Interviewer: The target is limonene-1,2-epoxide hydrolase from Pseudomonadota: MSNIPTVAAFIAAWGKQDIEEIMGFFAENAIYHNIPLDPVQGIEAVRQTITQFVTMGSAIEFDTHFIAEDANGVVLTERTDKFQIKEQWLELPVMGTFEFADGKITKWRDYFDIGQFQQQLAAINAAA

The starting nanobody, numbered sequentially along its chain, is: QVQLQESGGGLVQAGGSLRLSCAASGSDFSINLMGWYRQAPGKQRELLASIYGNGKTEYADSVKDRFTISRDNAKNTVYLQINSLKPEDTAVYYCNSKPPLRLRNTDDYWGQGTQVTVSS

Co-folded model of the target and the binder:
């Protein structure tokens, strides 16, 4: 059974900014790891982190360019994650990995350049 | 460099109210998760309330009917209204700011705290 449709639905939930729908994809002991930062583990810590990102933008669009699944059900994505902040778009290139058990995400790692995020946020704040 | 400055603490009689303020300087904190904590002597620091950039709030069960957190992003300020104060609310109250993403070796930002003392 492929996990690709599950990841596609998960990404769509971010576009809806539906925190409860997003949280429904995670296993109880899931690890969420934005690689430039420390990982967070467990549903309460994951929820806080998700809520912070979902509430950061007035609109969110995770644009998936490529998606693949390995023989063990691990899903790999190349995306541009877009957040509308102060009426401008912050657009962050991201590579992500999703590990699954029993149809739930057990580990989500996102690889990206934190400097690009910080530079774009600074430019948005300067223009506002 | 972000600096947080709490104010509004003091001595108050049981049943009274205070409004604590936390002014942030040095950067725009509008997307940060802001929070109020307290620490009584001999106890661990406890989270009381959090407020997200869009105004969504969360409260500890122990205080959710008496405390109200709010934020004014234009003033870079977070408030905690604390009502129906009891002697057990006596503590140092701290403001906290959590950026959504931060560089390595960056921790949460904390203020110096403001003392609240509730007399019976």
């Amino acid at each position: 059974m492929s996990n690709i449709p599950t990841v596609a639905a998960f990404i769509a939930a971010w576009g809806k900014q539906d925190i409860e729908e997003i949280m429904g994809f995670f296993a109880e002991n899931a690890i969420y790891h934005n690689i430039p930062l420390d990982p967070v583990q467990g549903i309460e810590a994951v929820r806080q982190t998700i809520t912070q990102f979902v509430t950061m933008g007035s609109a969110i669009e995770f644009d998936t360019h490529f998606i693949a699944e390995d023989a063990n059900g691990v899903v790999l994505t190349e995306r541009t994650d877009k957040f509308q902040i102060k009426e401008q778009w912050l657009e962050l290139p991201v590579m992500g990995t999703f590990e699954f058990a029993d149809g739930k995400i057990t580990k989500w790692r996102d690889y990206f350049d934190i400097g690009q995020f910080q530079q774009q946020l600074a430019a948005i704040n300067a223009a506002a | 460099q972000v600096q947080l400055q709490e104010s509004g603490g003091g001595l108050v009689q049981a049943g009274g109210s205070l409004r604590l303020s936390c002014a942030a300087s040095g950067s725009d904190f509008s997307i940060n998760l802001m929070g109020w904590y307290r620490q009584a002597p001999g106890k661990q620091r406890e989270l009381l309330a959090s407020i997200y950039g869009n105004g969504k709030t969360e409260y500890a069960d122990s205080v959710k009917d008496r405390f109200t957190i709010s934020r004014d992003n234009a003033k870079n300020t977070v408030y905690l209204q604390i009502n129906s104060l009891k002697p057990e609310d006596t503590a140092v109250y701290y403001c906290n700011s959590k950026p959504p993403l931060r560089l390595r070796n960056t921790d949460d930002y904390w203020g110096q705290g403001t003392q609240v003392t509730v007399s019976s």

Designer: Every structure and outcome here comes from computation, and none from measurement.

Interviewer: Does N54S+P99R+L103M weaken binding?

Designer: Yes, the prediction is far worse. In the starting design, our reference, binder N54 in CDR2 rests on target T55, while in CDR3 P99 grazes target Q52 and L103 meets target I114. The mutant has no reliable pose, so no single edit can be blamed.

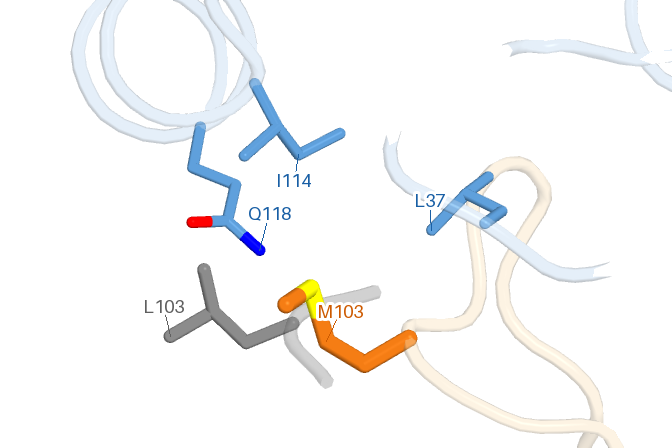
L103M near target L37, I114 and Q118, with the old side chain gray, the new one orange and target residues blue. Throughout, dashed lines are the polar contacts of just the one model drawn; the discussion ignores those that don't recur across predictions.

Interviewer: Which direction does binding move with R102L?

Designer: Downward, in the prediction. Binder R102 only brushes target L37 and I114, whereas leucine settles against target L37, F53, F112, I114 and F117, the hydrophobic patch that binder L101 uses. The pose shifts, and binder I31, L33 and Y52 lose contact with target M56, Q48 and Q52, respectively. Those losses may outweigh the gain.

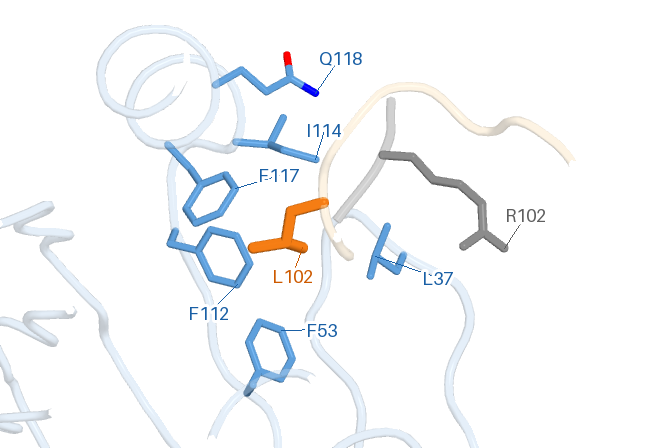
R102L with target L37, F53, F112, I114, F117 and Q118.

Interviewer: I'm worried G53N might wreck binding. Should I be?

Designer: Binding is predicted to worsen, yes. Binder G53 in CDR2 lies just within reach of target T55. Asparagine packs there and adds hydrogen bonds, but binder L103 comes off target I114. Exposed hydrogen bonds often gain little, because water already supplies them.

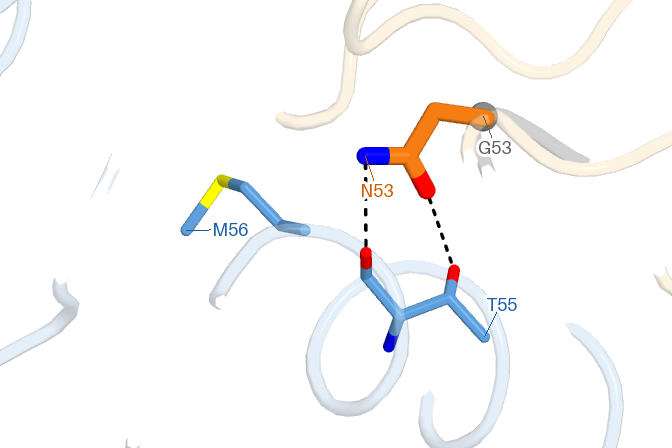
G53N beside target T55 and M56.

Interviewer: Is Y52A likely to strengthen binding?

Designer: No, it probably weakens it greatly. The binder's CDR2 tyrosine lies across target T51, Q52 and T55, and with alanine no dependable pose emerges. A methyl group presumably cannot replace a broad ring against that helix.

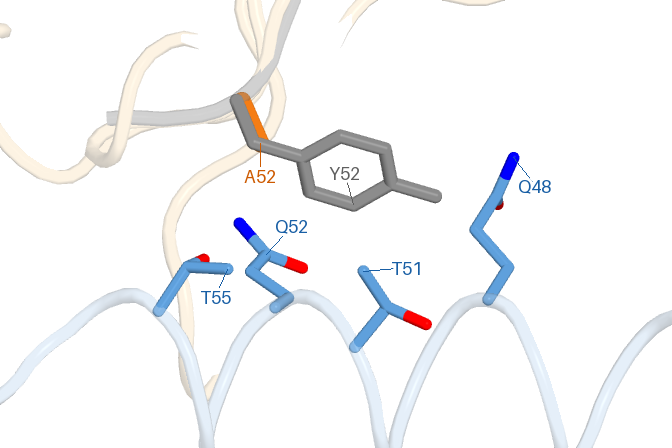
Y52A laid onto the reference pose, with target Q48, T51, Q52 and T55.

Interviewer: Does L103P weaken binding?

Designer: No, it is predicted to strengthen it, and this mutant becomes the reference. Leucine packs against target I114, while proline only skims target P36, I114 and Q118. Those contacts don't explain the gain, though proline's restricted backbone may hold CDR3 in a useful shape.

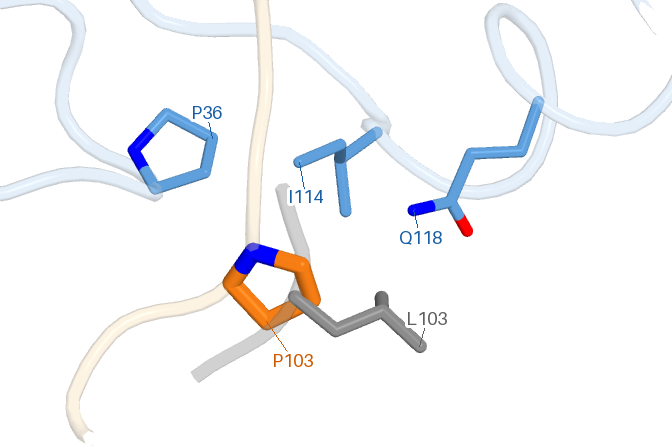
L103P near target P36, I114 and Q118.

Interviewer: Which direction does binding move with R102L now that P103 is in place?

Designer: Nowhere; the prediction stays about flat, so the reference stands. Arginine grazes target L37 and I114, and leucine grazes only L37. This time it stays out of the hydrophobic patch, perhaps because the neighboring proline restrains the loop.

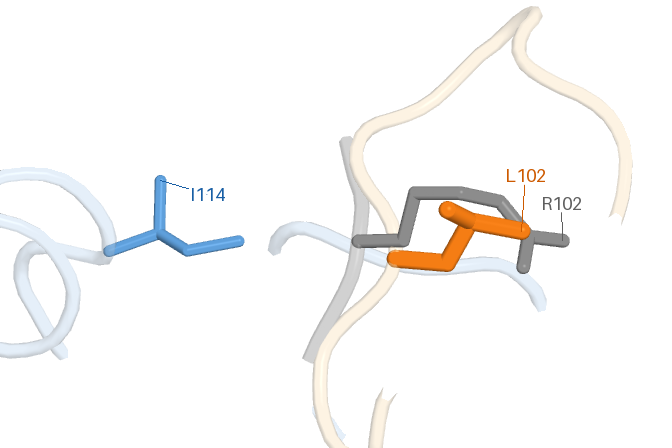
R102L near target I114.

Interviewer: Should I worry that D28G might wreck binding?

Designer: Yes, it is predicted to be far worse. Binder D28 in CDR1 forms a salt bridge with target K86 and leans on target N125. Glycine loses the bridge and hardly reaches N125, and binder L33 also leaves target Q52. The charge pair seems to anchor this edge of the interface.

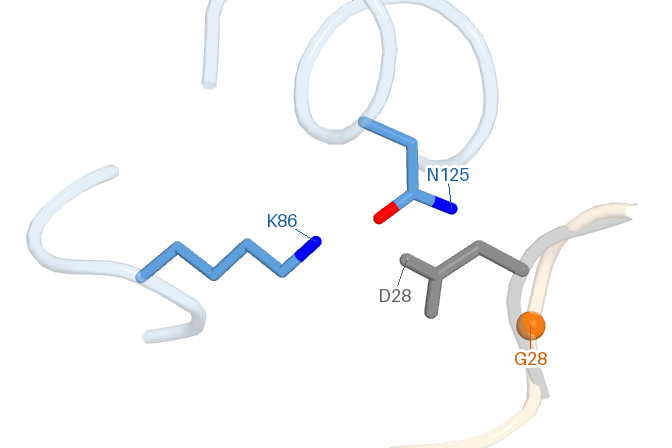
D28G with target K86 and N125.

Interviewer: Is N32R+L33N+N54D likely to strengthen binding?

Designer: No, expect it to be much weaker. In the reference, binder N32 brushes target Q52, L33 covers target Q48 and Q52, and N54 meets target T55. The mutant cannot be placed with confidence. Losing leucine's nonpolar surface or adding charges along that helix could each be responsible.

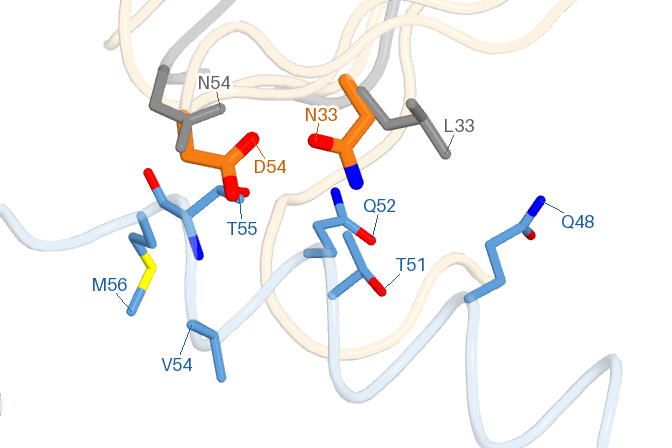
N54D and L33N laid onto the reference pose, with target Q48, T51, Q52, V54, T55 and M56.

Interviewer: Does I31N weaken binding?

Designer: Yes, in the model it does. Binder I31 in CDR1 sits against target M56 and L121. Asparagine keeps L121 and hydrogen-bonds to target N125, and binder S30 gains a bond to target K86, but the M56 contact goes. Two greasy neighbors apparently prefer a nonpolar partner.

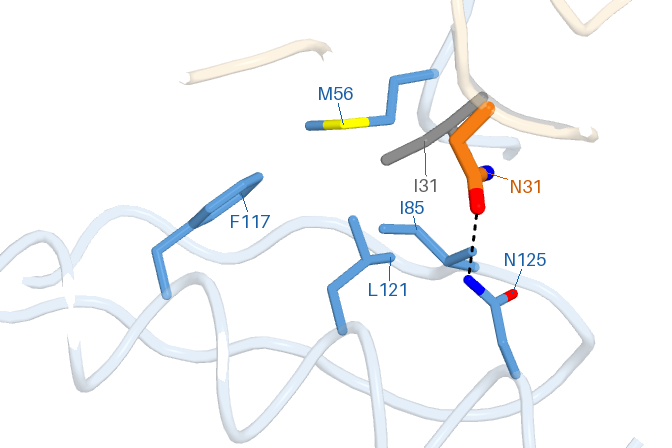
I31N among target M56, I85, F117, L121 and N125.

Interviewer: Which direction does binding move with L101Q?

Designer: The prediction moves downward. Binder L101 fills the patch of target L37, F53, F112, I114 and F117. Glutamine keeps only L37 of these, turning to hydrogen-bond with target N34 and the backbone of target Y32. The pose shifts and binder D28 loses its salt bridge. An amide seems a poor match for so aromatic a site.

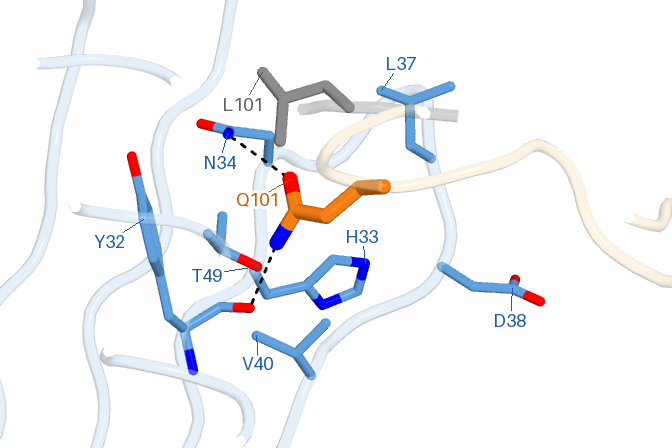
L101Q, with the old binder laid onto the new pose, near target Y32, N34, L37 and T49.

Interviewer: I'm worried N54T+P100W+R102I might wreck binding. Should I be?

Designer: Yes, predicted binding falls sharply, with no trustworthy pose. Binder P100 normally nestles against target Q52, F53, M56 and F117, while N54 meets target T55 and R102 makes only glancing contact. Tryptophan may be too large for proline's place, but the other edits could contribute.

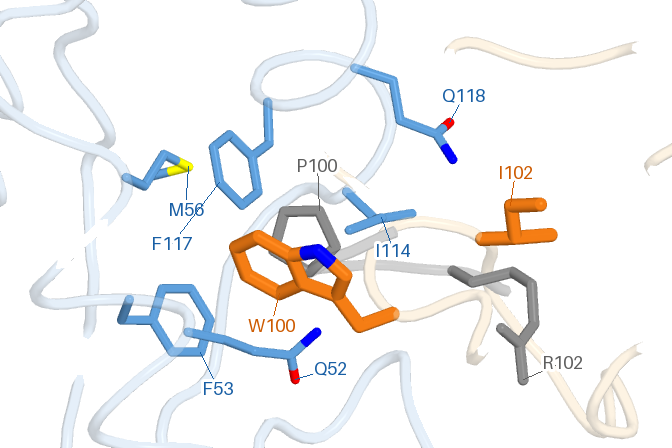
P100W and R102I with target Q52, F53, M56, I114, F117 and Q118.

Interviewer: Is S30V likely to strengthen binding?

Designer: No, it probably weakens it a great deal. Serine and valine alike only graze target K86 from CDR1. The larger change is nearby: binder D28 loses K86 and N125 and moves against target L121, while binder I31 picks up target I85. Valine may reshape the loop at the salt bridge's expense.

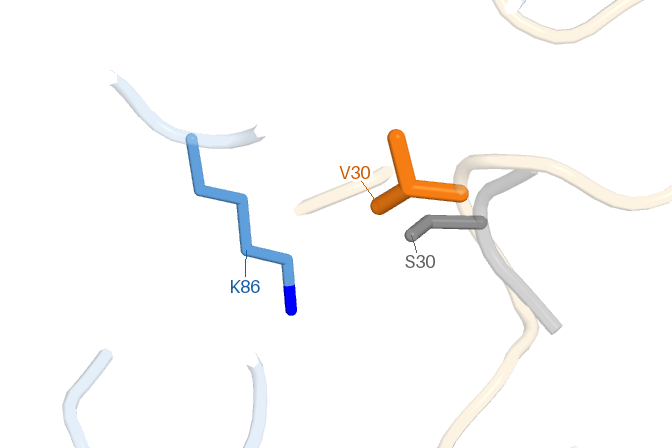
S30V beside target K86.

Interviewer: Does I31V+G53A+K98R weaken binding?

Designer: No, predicted binding strengthens, and all three edits enter the reference. Binder V31 keeps target M56 and L121, and A53 lightly touches target T55 and M56. In CDR3, R98 retains lysine's backbone hydrogen bond to target Q52 and adds a bond to target Q48. Arginine's reach is a plausible reason, but no mutant isolates it.

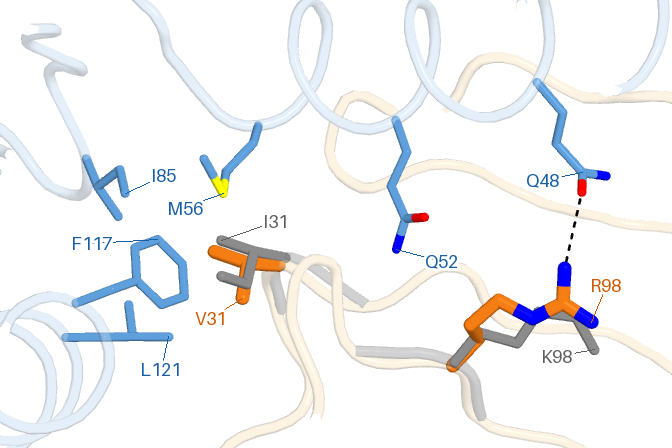
I31V and K98R with target Q48, Q52, M56, I85, F117 and L121.

Interviewer: Which direction does binding move with V31M+Y52F+P103V?

Designer: Steeply downward, as modelled. Binder F52 keeps tyrosine's contacts, but M31 trades target M56 and L121 for I85. Binder V103 packs against target L37 and pairs backbones with target D38, while binder P100 loses target Q52 and F117. New contacts at the edges seem not to repay losses at the center, whichever edit causes them.

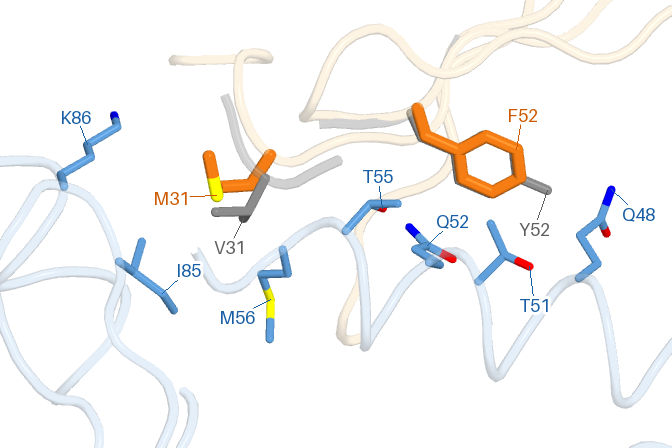
Y52F and V31M with target Q48, T51, Q52, T55, M56, I85 and K86.

Interviewer: Might R98D+P99V+L101P wreck binding?

Designer: Yes, it is predicted to be far worse, and no convincing pose appears. These edits replace the arginine bonded to target Q48, a proline skimming target Q52, and the leucine in the hydrophobic patch. Charge, loop shape and packing all change together, so their effects can't be separated.

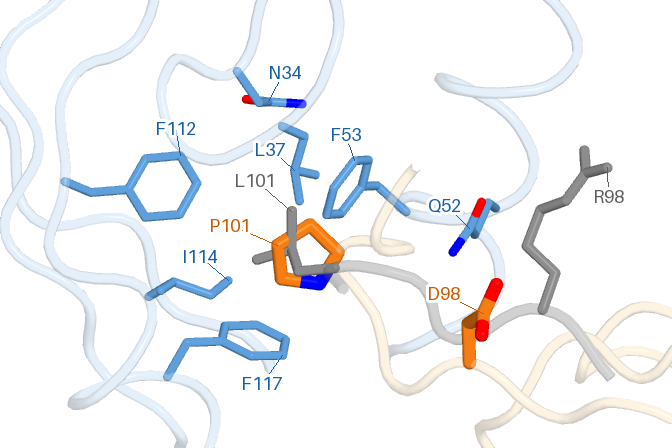
L101P and R98D with target N34, L37, Q52, F53, F112, I114 and F117.

Interviewer: Is D28N+N54G+L101F likely to strengthen binding?

Designer: No, it probably weakens it severely. Binder F101 reaches the same patch as leucine, and G54 swaps packing on target T55 for a hydrogen bond between backbones. Neutral N28 bonds to target N125 but has no salt bridge to target K86. That loss echoes D28G and is my main suspect, though it isn't isolated here.

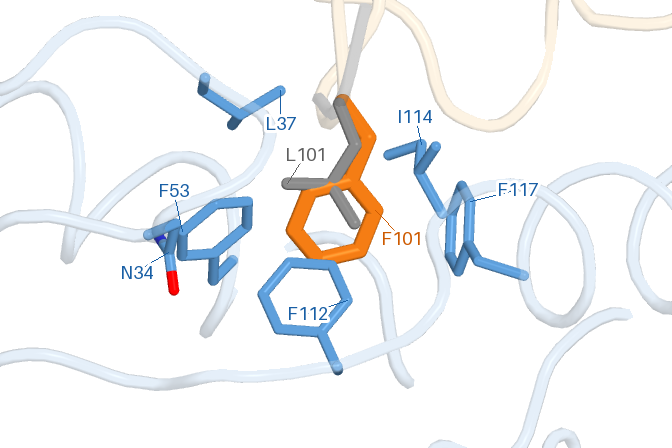
L101F with target N34, L37, F53, F112, I114 and F117.

Interviewer: Does L101M+R102L+T106S weaken binding?

Designer: No, it is predicted to strengthen it, making this the reference. Binder M101 keeps all of leucine's partners, L102 grazes target L37, and position 106 has no lasting contact before or after. Binder R104 actually loses hydrogen bonds to target H33 and L37. Flexible methionine may fit the patch better, but the contacts don't establish why this combination wins.

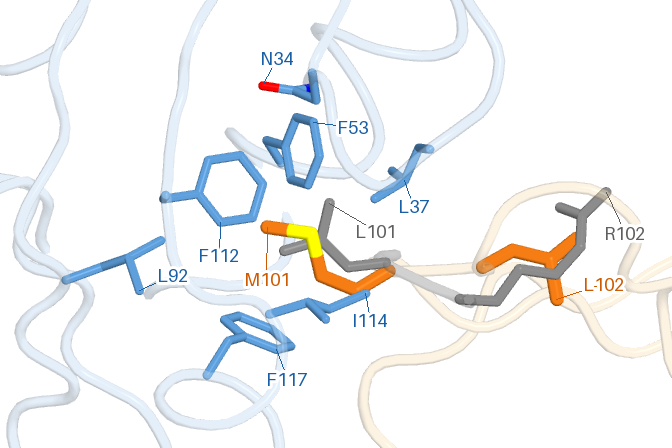
L101M and R102L with target N34, L37, F53, L92, F112, I114 and F117.

Interviewer: Which direction does binding move with L33I+K56R+P103D?

Designer: Far downward, in the prediction. Binder I33 loses leucine's hold on target Q48 and Q52, R56 in CDR2 moves from target T51 to T55, and D103 leaves target I114. The pose shifts, costing binder V31 its contact with target M56, and Y52 and R98 theirs with target Q52. Altered branching at 33 or a charge beside the hydrophobic patch could be at fault.

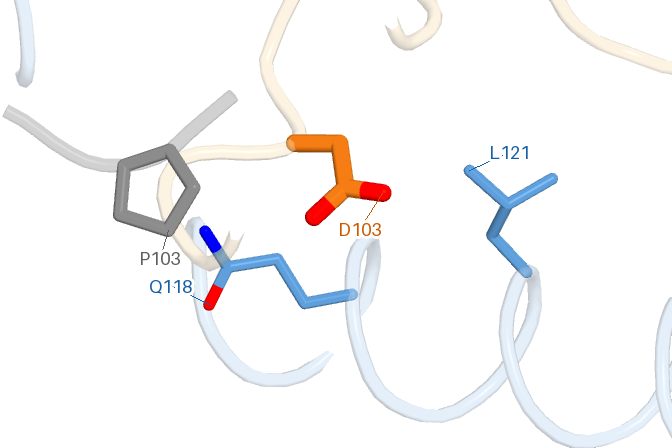
P103D, with the old binder laid onto the new pose, near target Q118 and L121.

Interviewer: Which design is best overall?

Designer: The one carrying I31V+G53A+K98R+L101M+R102L+L103P+T106S. It is predicted to bind far better than the start, with a confidently modelled interface.

Its sequence is: QVQLQESGGGLVQAGGSLRLSCAASGSDFSVNLMGWYRQAPGKQRELLASIYANGKTEYADSVKDRFTISRDNAKNTVYLQINSLKPEDTAVYYCNSRPPMLPRNSDDYWGQGTQVTVSS

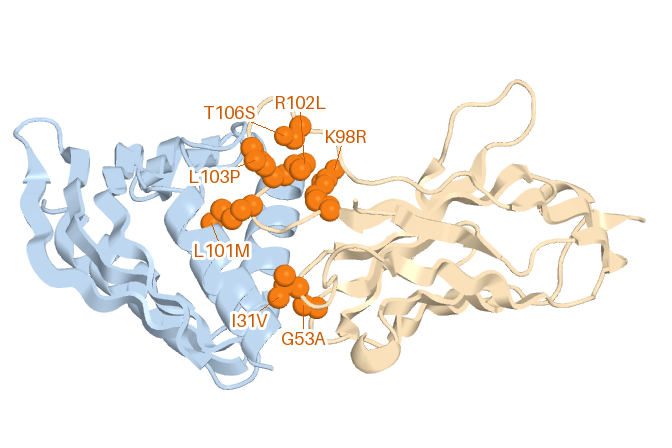
The final complex, with the target pale blue, the binder pale orange and side chains that differ from the start as orange spheres.

Interviewer: What does this target want from a binder?

Designer: The predictions favor a hydrophobic side chain at binder 101, methionine or leucine, against target L37, F53, F112, I114 and F117, with prolines at 100 and 103. Along the target helix from Q48 to T55, they favor an aromatic ring at binder 52, leucine at 33 and, less certainly, arginine at 98. Binder 31 suits a compact nonpolar residue against target M56 and L121, and binder 28 an aspartate paired with target K86.

They disfavor amides at 31 or 101, a tiny side chain at 52, and edits that break the salt bridge, even indirectly. Extra hydrogen bonds or packing tend not to pay when they displace these contacts.